# Fitting a minibinder to a fungal AP complex sigma subunit

How can a small helical protein match a surface where positive charges, negative charges and hydrophobic side chains lie close together? That is the problem posed by this site on a fungal AP complex subunit sigma. Any polar group that a binder covers gives up water and may need a new partner.

Target sequence: MSKIKYLLLLSRQGKVRLIRWYRSYDQREKALILREITTTVLSRKPRMCNILEYQDHKIVYKRYASLFFICGISPEDNELLTLEIIHRFVESMDRYFGNVCELDIIFNFSRAYNILDELIMCDGAFVESSKTSILTSMAIMDSVESNDSLEKVLS

Starting binder, 64 residues: SEEAAQYYYNLFMDALADDDEERMEDVLEEFLDYILEGKDISEALMELYRKLHKIYVAWRRRRQ

Predicted complex (target, then binder):
Amino acid sequence: MSKIKYLLLLSRQGKVRLIRWYRSYDQREKALILREITTTVLSRKPRMCNILEYQDHKIVYKRYASLFFICGISPEDNELLTLEIIHRFVESMDRYFGNVCELDIIFNFSRAYNILDELIMCDGAFVESSKTSILTSMAIMDSVESNDSLEKVLS
Amino acid sequence: SEEAAQYYYNLFMDALADDDEERMEDVLEEFLDYILEGKDISEALMELYRKLHKIYVAWRRRRQ
């Protein structure tokens, strides 16, 4: 099973919209990875390959509208599976937000993180959850937060 | 504000009429920066941004 080292969302201007680290990195390592990824990915022409070699691992990225989805994976890991994971994340957000845009992620980052955490375990392993299962989990969370209490929903 | 909404709407619609992807992207980026940097964040401005973004995505899908 493929294990992701980190997942990053960047804007076209290089602003970090989401970040999850699934491996232990110290703050210096995190800063270096972020700087190198931002510089390298944003400078690439649109027709260039979506796969890069970086030090001891590979970077797989894909642009969806205004956002760059970027994953670090081991050299032996499957790039096509990684692209599919990115696609599933985008589709899940589209279903939840209704045509997800950068604004949705900025103002609802907790929800975006919750969707991501339904797809990828804390150790970076992909979870084969259906989009319907993810939406059910999000609906339950929304009910609790609205103070339309769990009592009302479960009664 | 209402003036900002009309300004970004007009800029986006002009770019759309010209089929100018780069201008559409630039308008959306500028509009987002305005919303995020503005002291007066309104639901109306955010809803307009979402609407224009949907039009852009639909337009892009037809071109690919």

All structures and the effects of all edits are inferred from computed predictions, not measured. Each design is compared with the template, the best sequence so far, which is initially the starting binder.

## Design 1: p.Arg50Asn

Q: Is p.Arg50Asn predicted to strengthen binding to the target?

A: No, predicted binding gets much weaker. In the template, Arg50 on the binder's third helix forms a salt bridge with target Asp104. With asparagine, the binder cannot be placed reliably, plausibly because a short, neutral side chain cannot replace that pairing. The edit is dropped.

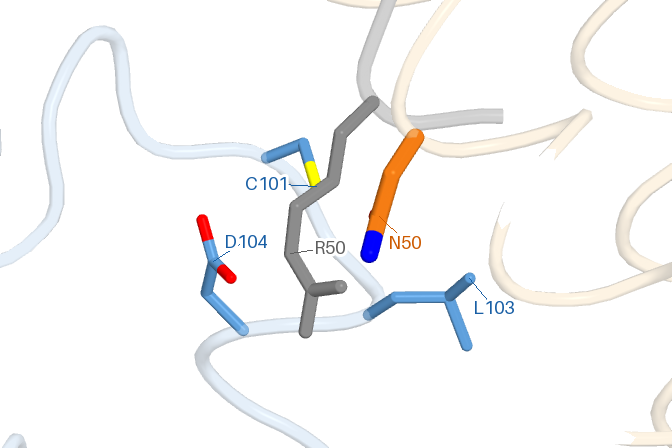
The p.Arg50Asn edit, with the old side chain in gray, the new one in orange, and target Cys101, Leu103 and Asp104 in blue. Only one of the repeated predictions is pictured each time, with dashes for its possible hydrogen bonds; the text counts only contacts that most of the models share.

## Design 2: p.Glu47Asp

Q: Does p.Glu47Asp hurt or help modelled binding?

A: Neither. This third-helix position makes no lasting target contact with either acid, so shortening it probably costs the interface nothing. The template keeps Glu47.

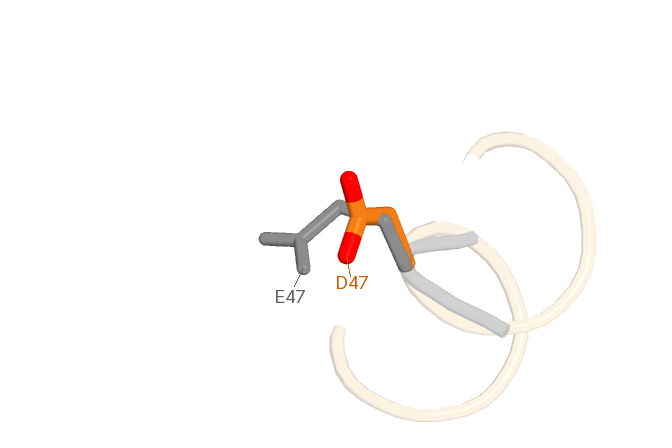
The p.Glu47Asp edit, with no target residue near enough to draw.

## Design 3: p.Arg60Gln

Q: Is p.Arg60Gln expected to impair binding?

A: No, it improves predicted binding. Binder Arg60, on the third helix, holds a positive charge close to target Arg63. Neutral glutamine only grazes target Ala65, while binder His53 gains a hydrogen bond to the backbone of target Val100. Relief of charge repulsion is a likely explanation. Gln60 enters the template.

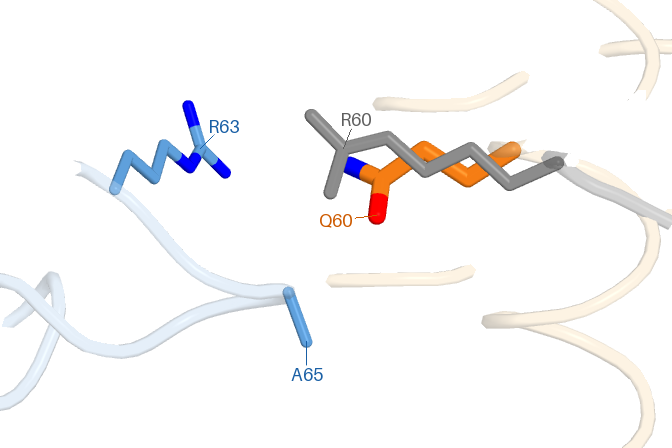
The p.Arg60Gln edit beside target Arg63 and Ala65.

## Design 4: p.Glu29Asp

Q: At best estimate, does p.Glu29Asp strengthen, weaken or preserve binding?

A: It preserves it, by this prediction. Glu29, on the binder's second helix, rests against target Arg12 and Gln13 and forms a salt bridge with Arg12. Aspartate keeps the bridge and hydrogen-bonds to Gln13, but loses the packing against Arg12 and sits near negatively charged target Glu102. These effects may cancel, and the template keeps Glu29.

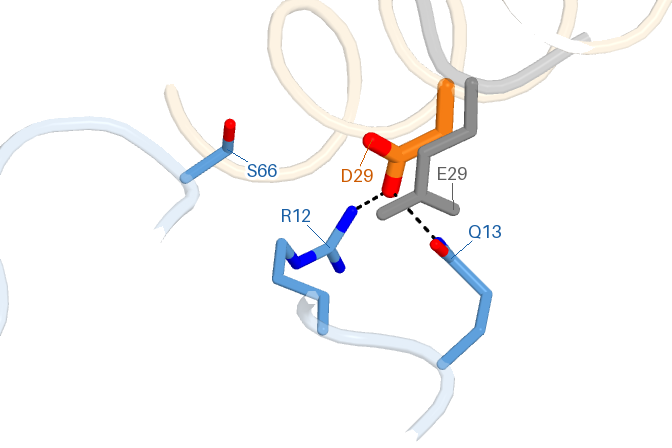
The p.Glu29Asp edit with target Arg12, Gln13 and Ser66.

## Design 5: p.Glu29Asn

Q: Does p.Glu29Asn strengthen computed binding?

A: No, computed binding gets far weaker. Asparagine touches and hydrogen-bonds to target Gln13, but loses the salt bridge and packing with target Arg12. New links from binder Glu21 and Tyr56 to target Arg63 do not compensate. On this template, a neutral amide seems a poor substitute for an acid beside Arg12. The edit is discarded.

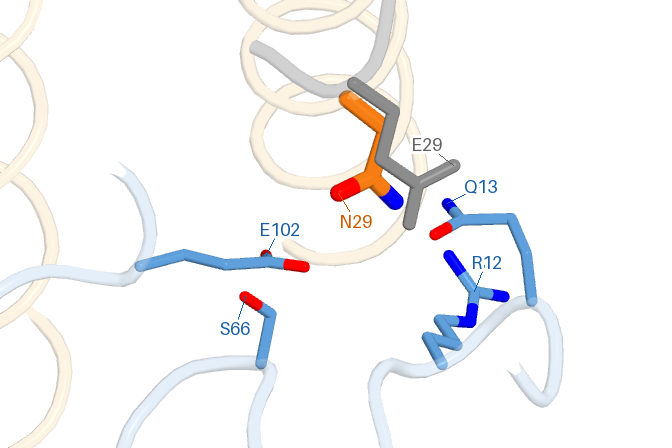
The p.Glu29Asn edit among target Arg12, Gln13, Ser66 and Glu102.

## Design 6: p.Arg50Phe

Q: Is p.Arg50Phe predicted to hurt or help binding?

A: It hurts predicted binding badly. In this template, binder Arg50 lies against target Leu103 while pairing with Asp104. Phenylalanine offers hydrophobic bulk without charge, and no dependable bound arrangement emerges. Together with the asparagine result, this suggests that the salt bridge matters. Arg50 stays.

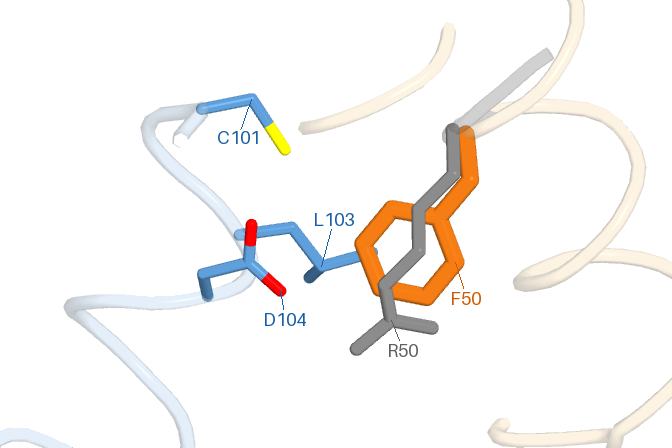
The p.Arg50Phe edit near target Cys101, Leu103 and Asp104.

## Design 7: p.Glu25Leu

Q: Does p.Glu25Leu impair modelled binding?

A: No, modelled binding improves. Binder Glu25, on the second helix, forms salt bridges with target Arg12 and Arg63. Leucine gives these up but still leans on Arg12 and adds contact with target Ala65 and Ser66. Binder Glu21 now pairs with Arg63, and binder Glu22 with both arginines. Neighbouring acids apparently take over the charge pairing while leucine improves the fit. Leu25 is carried forward.

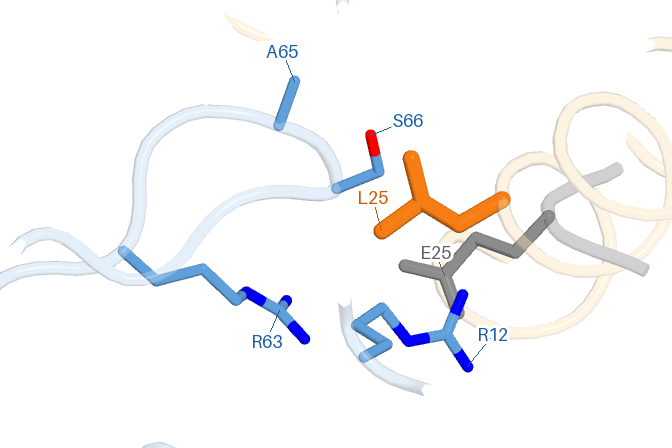
The p.Glu25Leu edit with target Arg12, Arg63, Ala65 and Ser66.

## Design 8: p.Glu29Tyr

Q: Is p.Glu29Tyr expected to strengthen, weaken or preserve binding?

A: It weakens it, by this estimate. Binder Glu29 now touches target Arg12, Gln13 and Ser66 and retains its salt bridge to Arg12. Tyrosine keeps only the Gln13 contact, and its large ring may fit poorly in this polar spot. The template is unchanged.

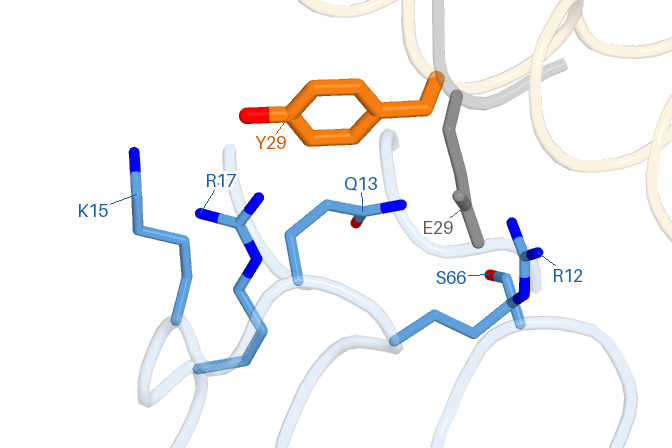
The p.Glu29Tyr edit among target Arg12, Gln13, Lys15, Arg17 and Ser66.

## Design 9: p.Leu25Phe

Q: Does p.Leu25Phe strengthen predicted binding?

A: No, predicted binding falls sharply. Binder Leu25 nestles against target Arg12, Ala65 and Ser66, whereas phenylalanine leaves the binder's placement uncertain. The rigid ring may be too large for this space, although there are no reliable new contacts to confirm that. Leu25 remains.

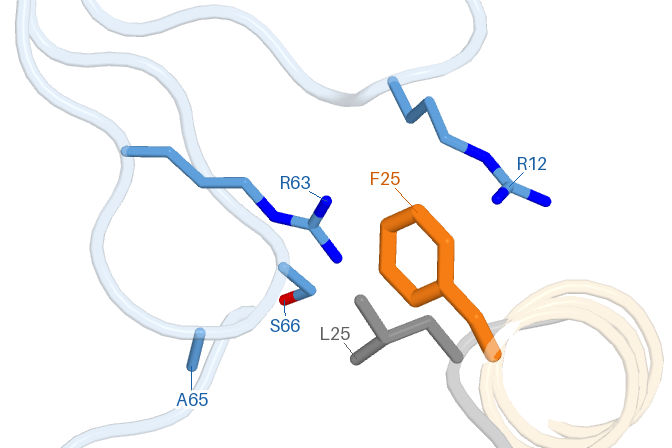
The p.Leu25Phe edit beside target Arg12, Arg63, Ala65 and Ser66.

## Design 10: p.Lys54Glu

Q: Does p.Lys54Glu hurt or help computed binding?

A: Neither. Both lysine and glutamate at this third-helix position rest against target Asn99. That partner is neutral, which may explain why reversing the charge matters so little. The template keeps Lys54.

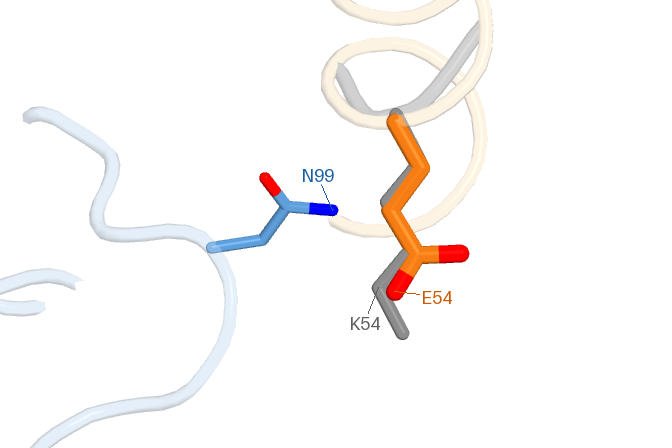
The p.Lys54Glu edit next to target Asn99.

## Design 11: p.Leu11Ala

Q: Is p.Leu11Ala predicted to impair binding?

A: No, predicted binding is left intact. Neither side chain at this position on the binder's first helix consistently meets the target, so the lost bulk appears unnecessary for the interface. The edit is not carried forward.

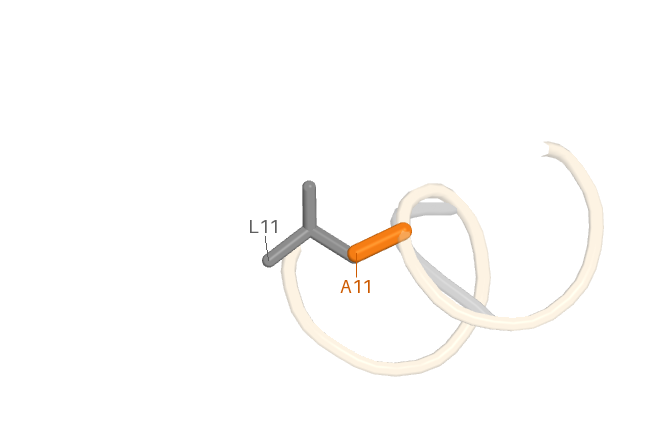
The p.Leu11Ala edit, with no target residue close enough to show.

## Design 12: p.Glu29Gly

Q: By the best estimate, does p.Glu29Gly strengthen, weaken or preserve binding?

A: It preserves it, as modelled. Glycine gives up binder Glu29's salt bridge to target Arg12 and its packing against Arg12 and Ser66, and merely brushes target Gln13. The contacts do not explain this tolerance, though binder Glu22's pairing with Arg12 may make the acid dispensable on this template. Glu29 is retained.

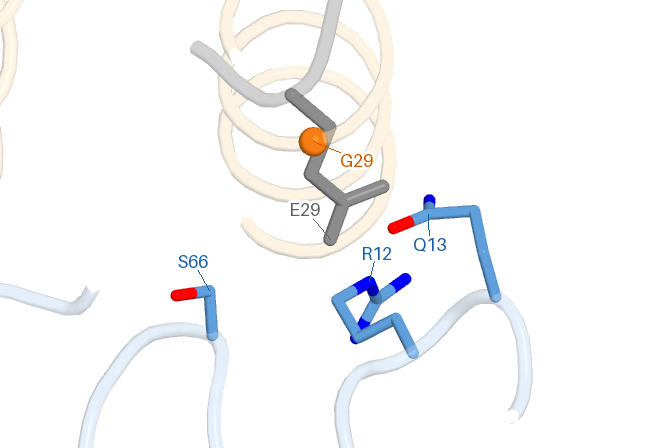
The p.Glu29Gly edit with target Arg12, Gln13 and Ser66.

## Design 13: p.Glu29Asp

Q: With Leu25 in the template, does p.Glu29Asp strengthen predicted binding?

A: Yes, it strengthens predicted binding. Like glutamate, aspartate pairs with target Arg12, but it adds hydrogen bonds to target Gln13 and Ser66. Binder Leu25 loses contact with Ser66 and gains a backbone hydrogen bond to Arg12. The new bonds may outweigh repulsion from nearby target Glu102. The bond to Ser66 is absent in design 4, which could explain the different outcomes. Asp29 joins the template.

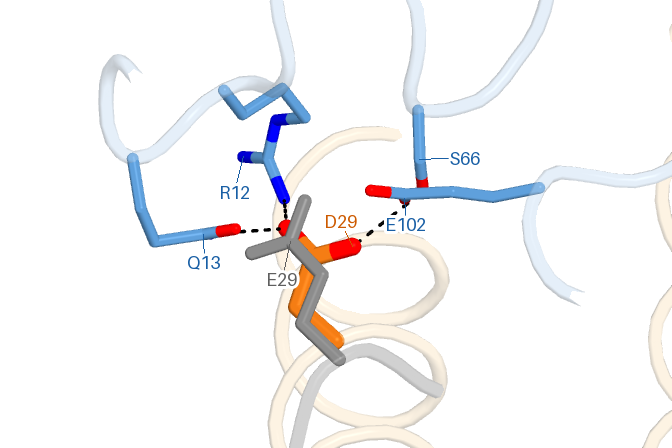
The p.Glu29Asp edit among target Arg12, Gln13, Ser66 and Glu102.

## Design 14: p.His53Met

Q: Is p.His53Met expected to hurt or help binding?

A: It hurts, in the prediction. His53, on the binder's third helix, hydrogen-bonds to the backbone of target Val100 and lies against Val100 and Cys101. Methionine's side chain cannot donate such a bond and only skims target Ala65, Ser66 and Cys101, which probably contributes to the decline. Other contacts shift too: binder Tyr56 gains a hydrogen bond to target Arg63, but binder Glu22, Leu25 and Asp29 lose links to target Arg63, Ala65 and Ser66, respectively. His53 stays.

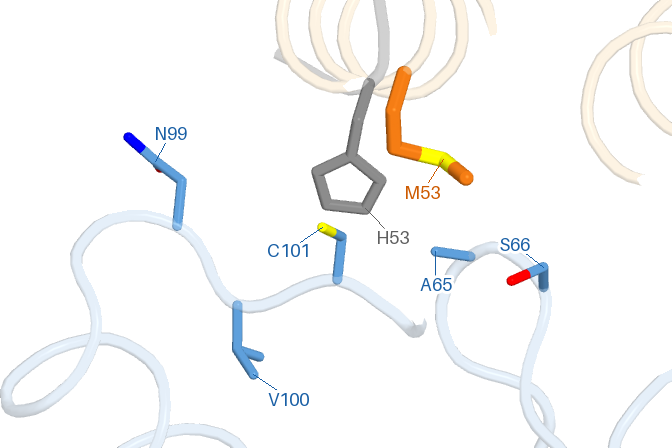
The p.His53Met edit with target Ala65, Ser66, Asn99, Val100 and Cys101.

## Design 15: p.Lys54Arg

Q: Does p.Lys54Arg impair modelled binding?

A: No, modelled binding holds steady. Arginine keeps lysine's charge and its contact with target Asn99, and its extra hydrogen-bond donors apparently find no partner. The template retains Lys54.

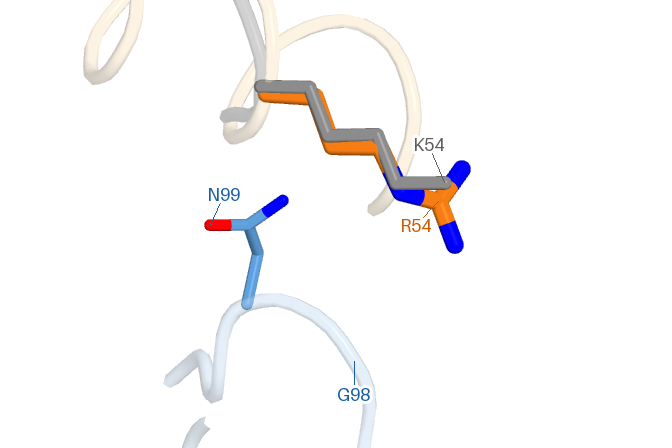
The p.Lys54Arg edit beside target Gly98 and Asn99.

## Design 16: p.Glu3Ala

Q: Is p.Glu3Ala predicted to strengthen, weaken or preserve binding?

A: It preserves it, by this estimate. Neither residue, near the start of the binder's first helix, makes a persistent target contact, so the charge probably contributes little. The edit is not kept.

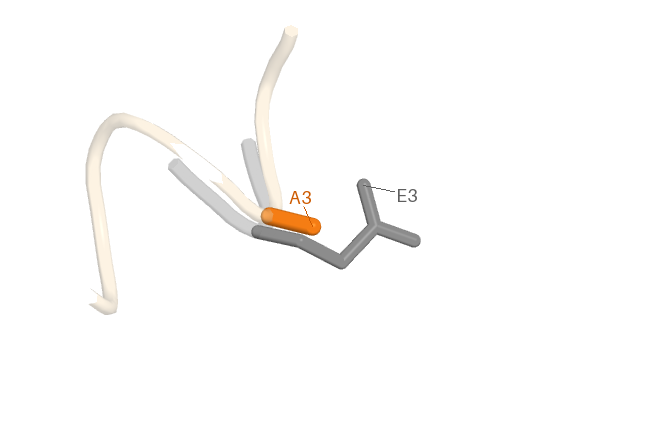
The p.Glu3Ala edit, with no target residue within drawing range.

## What this target wants from a binder

The best overall is design 13, carrying p.Glu25Leu/p.Glu29Asp/p.Arg60Gln. It is predicted to bind far better than the starting binder, with a confidently modelled interface.

Final sequence: SEEAAQYYYNLFMDALADDDEERMLDVLDEFLDYILEGKDISEALMELYRKLHKIYVAWQRRRQ

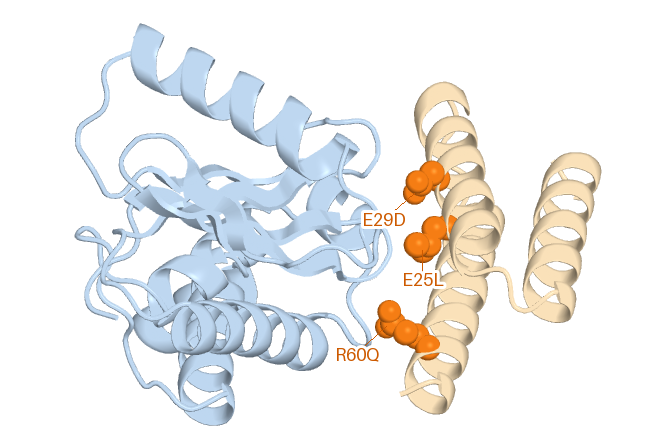
The whole final complex, with the target in pale blue, the binder in pale orange, and the side chains changed by p.Glu25Leu/p.Glu29Asp/p.Arg60Gln as orange spheres.

The predictions favor hydrophobic contact flanked by matched charges. Binder Leu32, Leu36, Ile41, Met46 and Tyr49 together cover target Leu103, Ile106 and Phe107, although no edit tests them. Alongside, the predictions favor a long, positive arginine at binder position 50 to pair with target Asp104, and histidine at 53 to hydrogen-bond to the target's Val100 backbone.

Around target Arg12 and Arg63, binder Glu21, Glu22, Asp26 and Asp29 supply negative charge, while position 25 does best with a medium-sized, nonpolar leucine. With that leucine present, a short acid is preferred at 29, where it also hydrogen-bonds to target Gln13 and Ser66, though glycine is tolerated. Binder positions 3, 11, 47 and 54 are indifferent to the edits tried.

The predictions argue against a positive charge at binder position 60 beside target Arg63, aromatic bulk at 25 or 29, asparagine at 29 when Glu25 is present, and giving up the polar contacts of binder Arg50 or His53.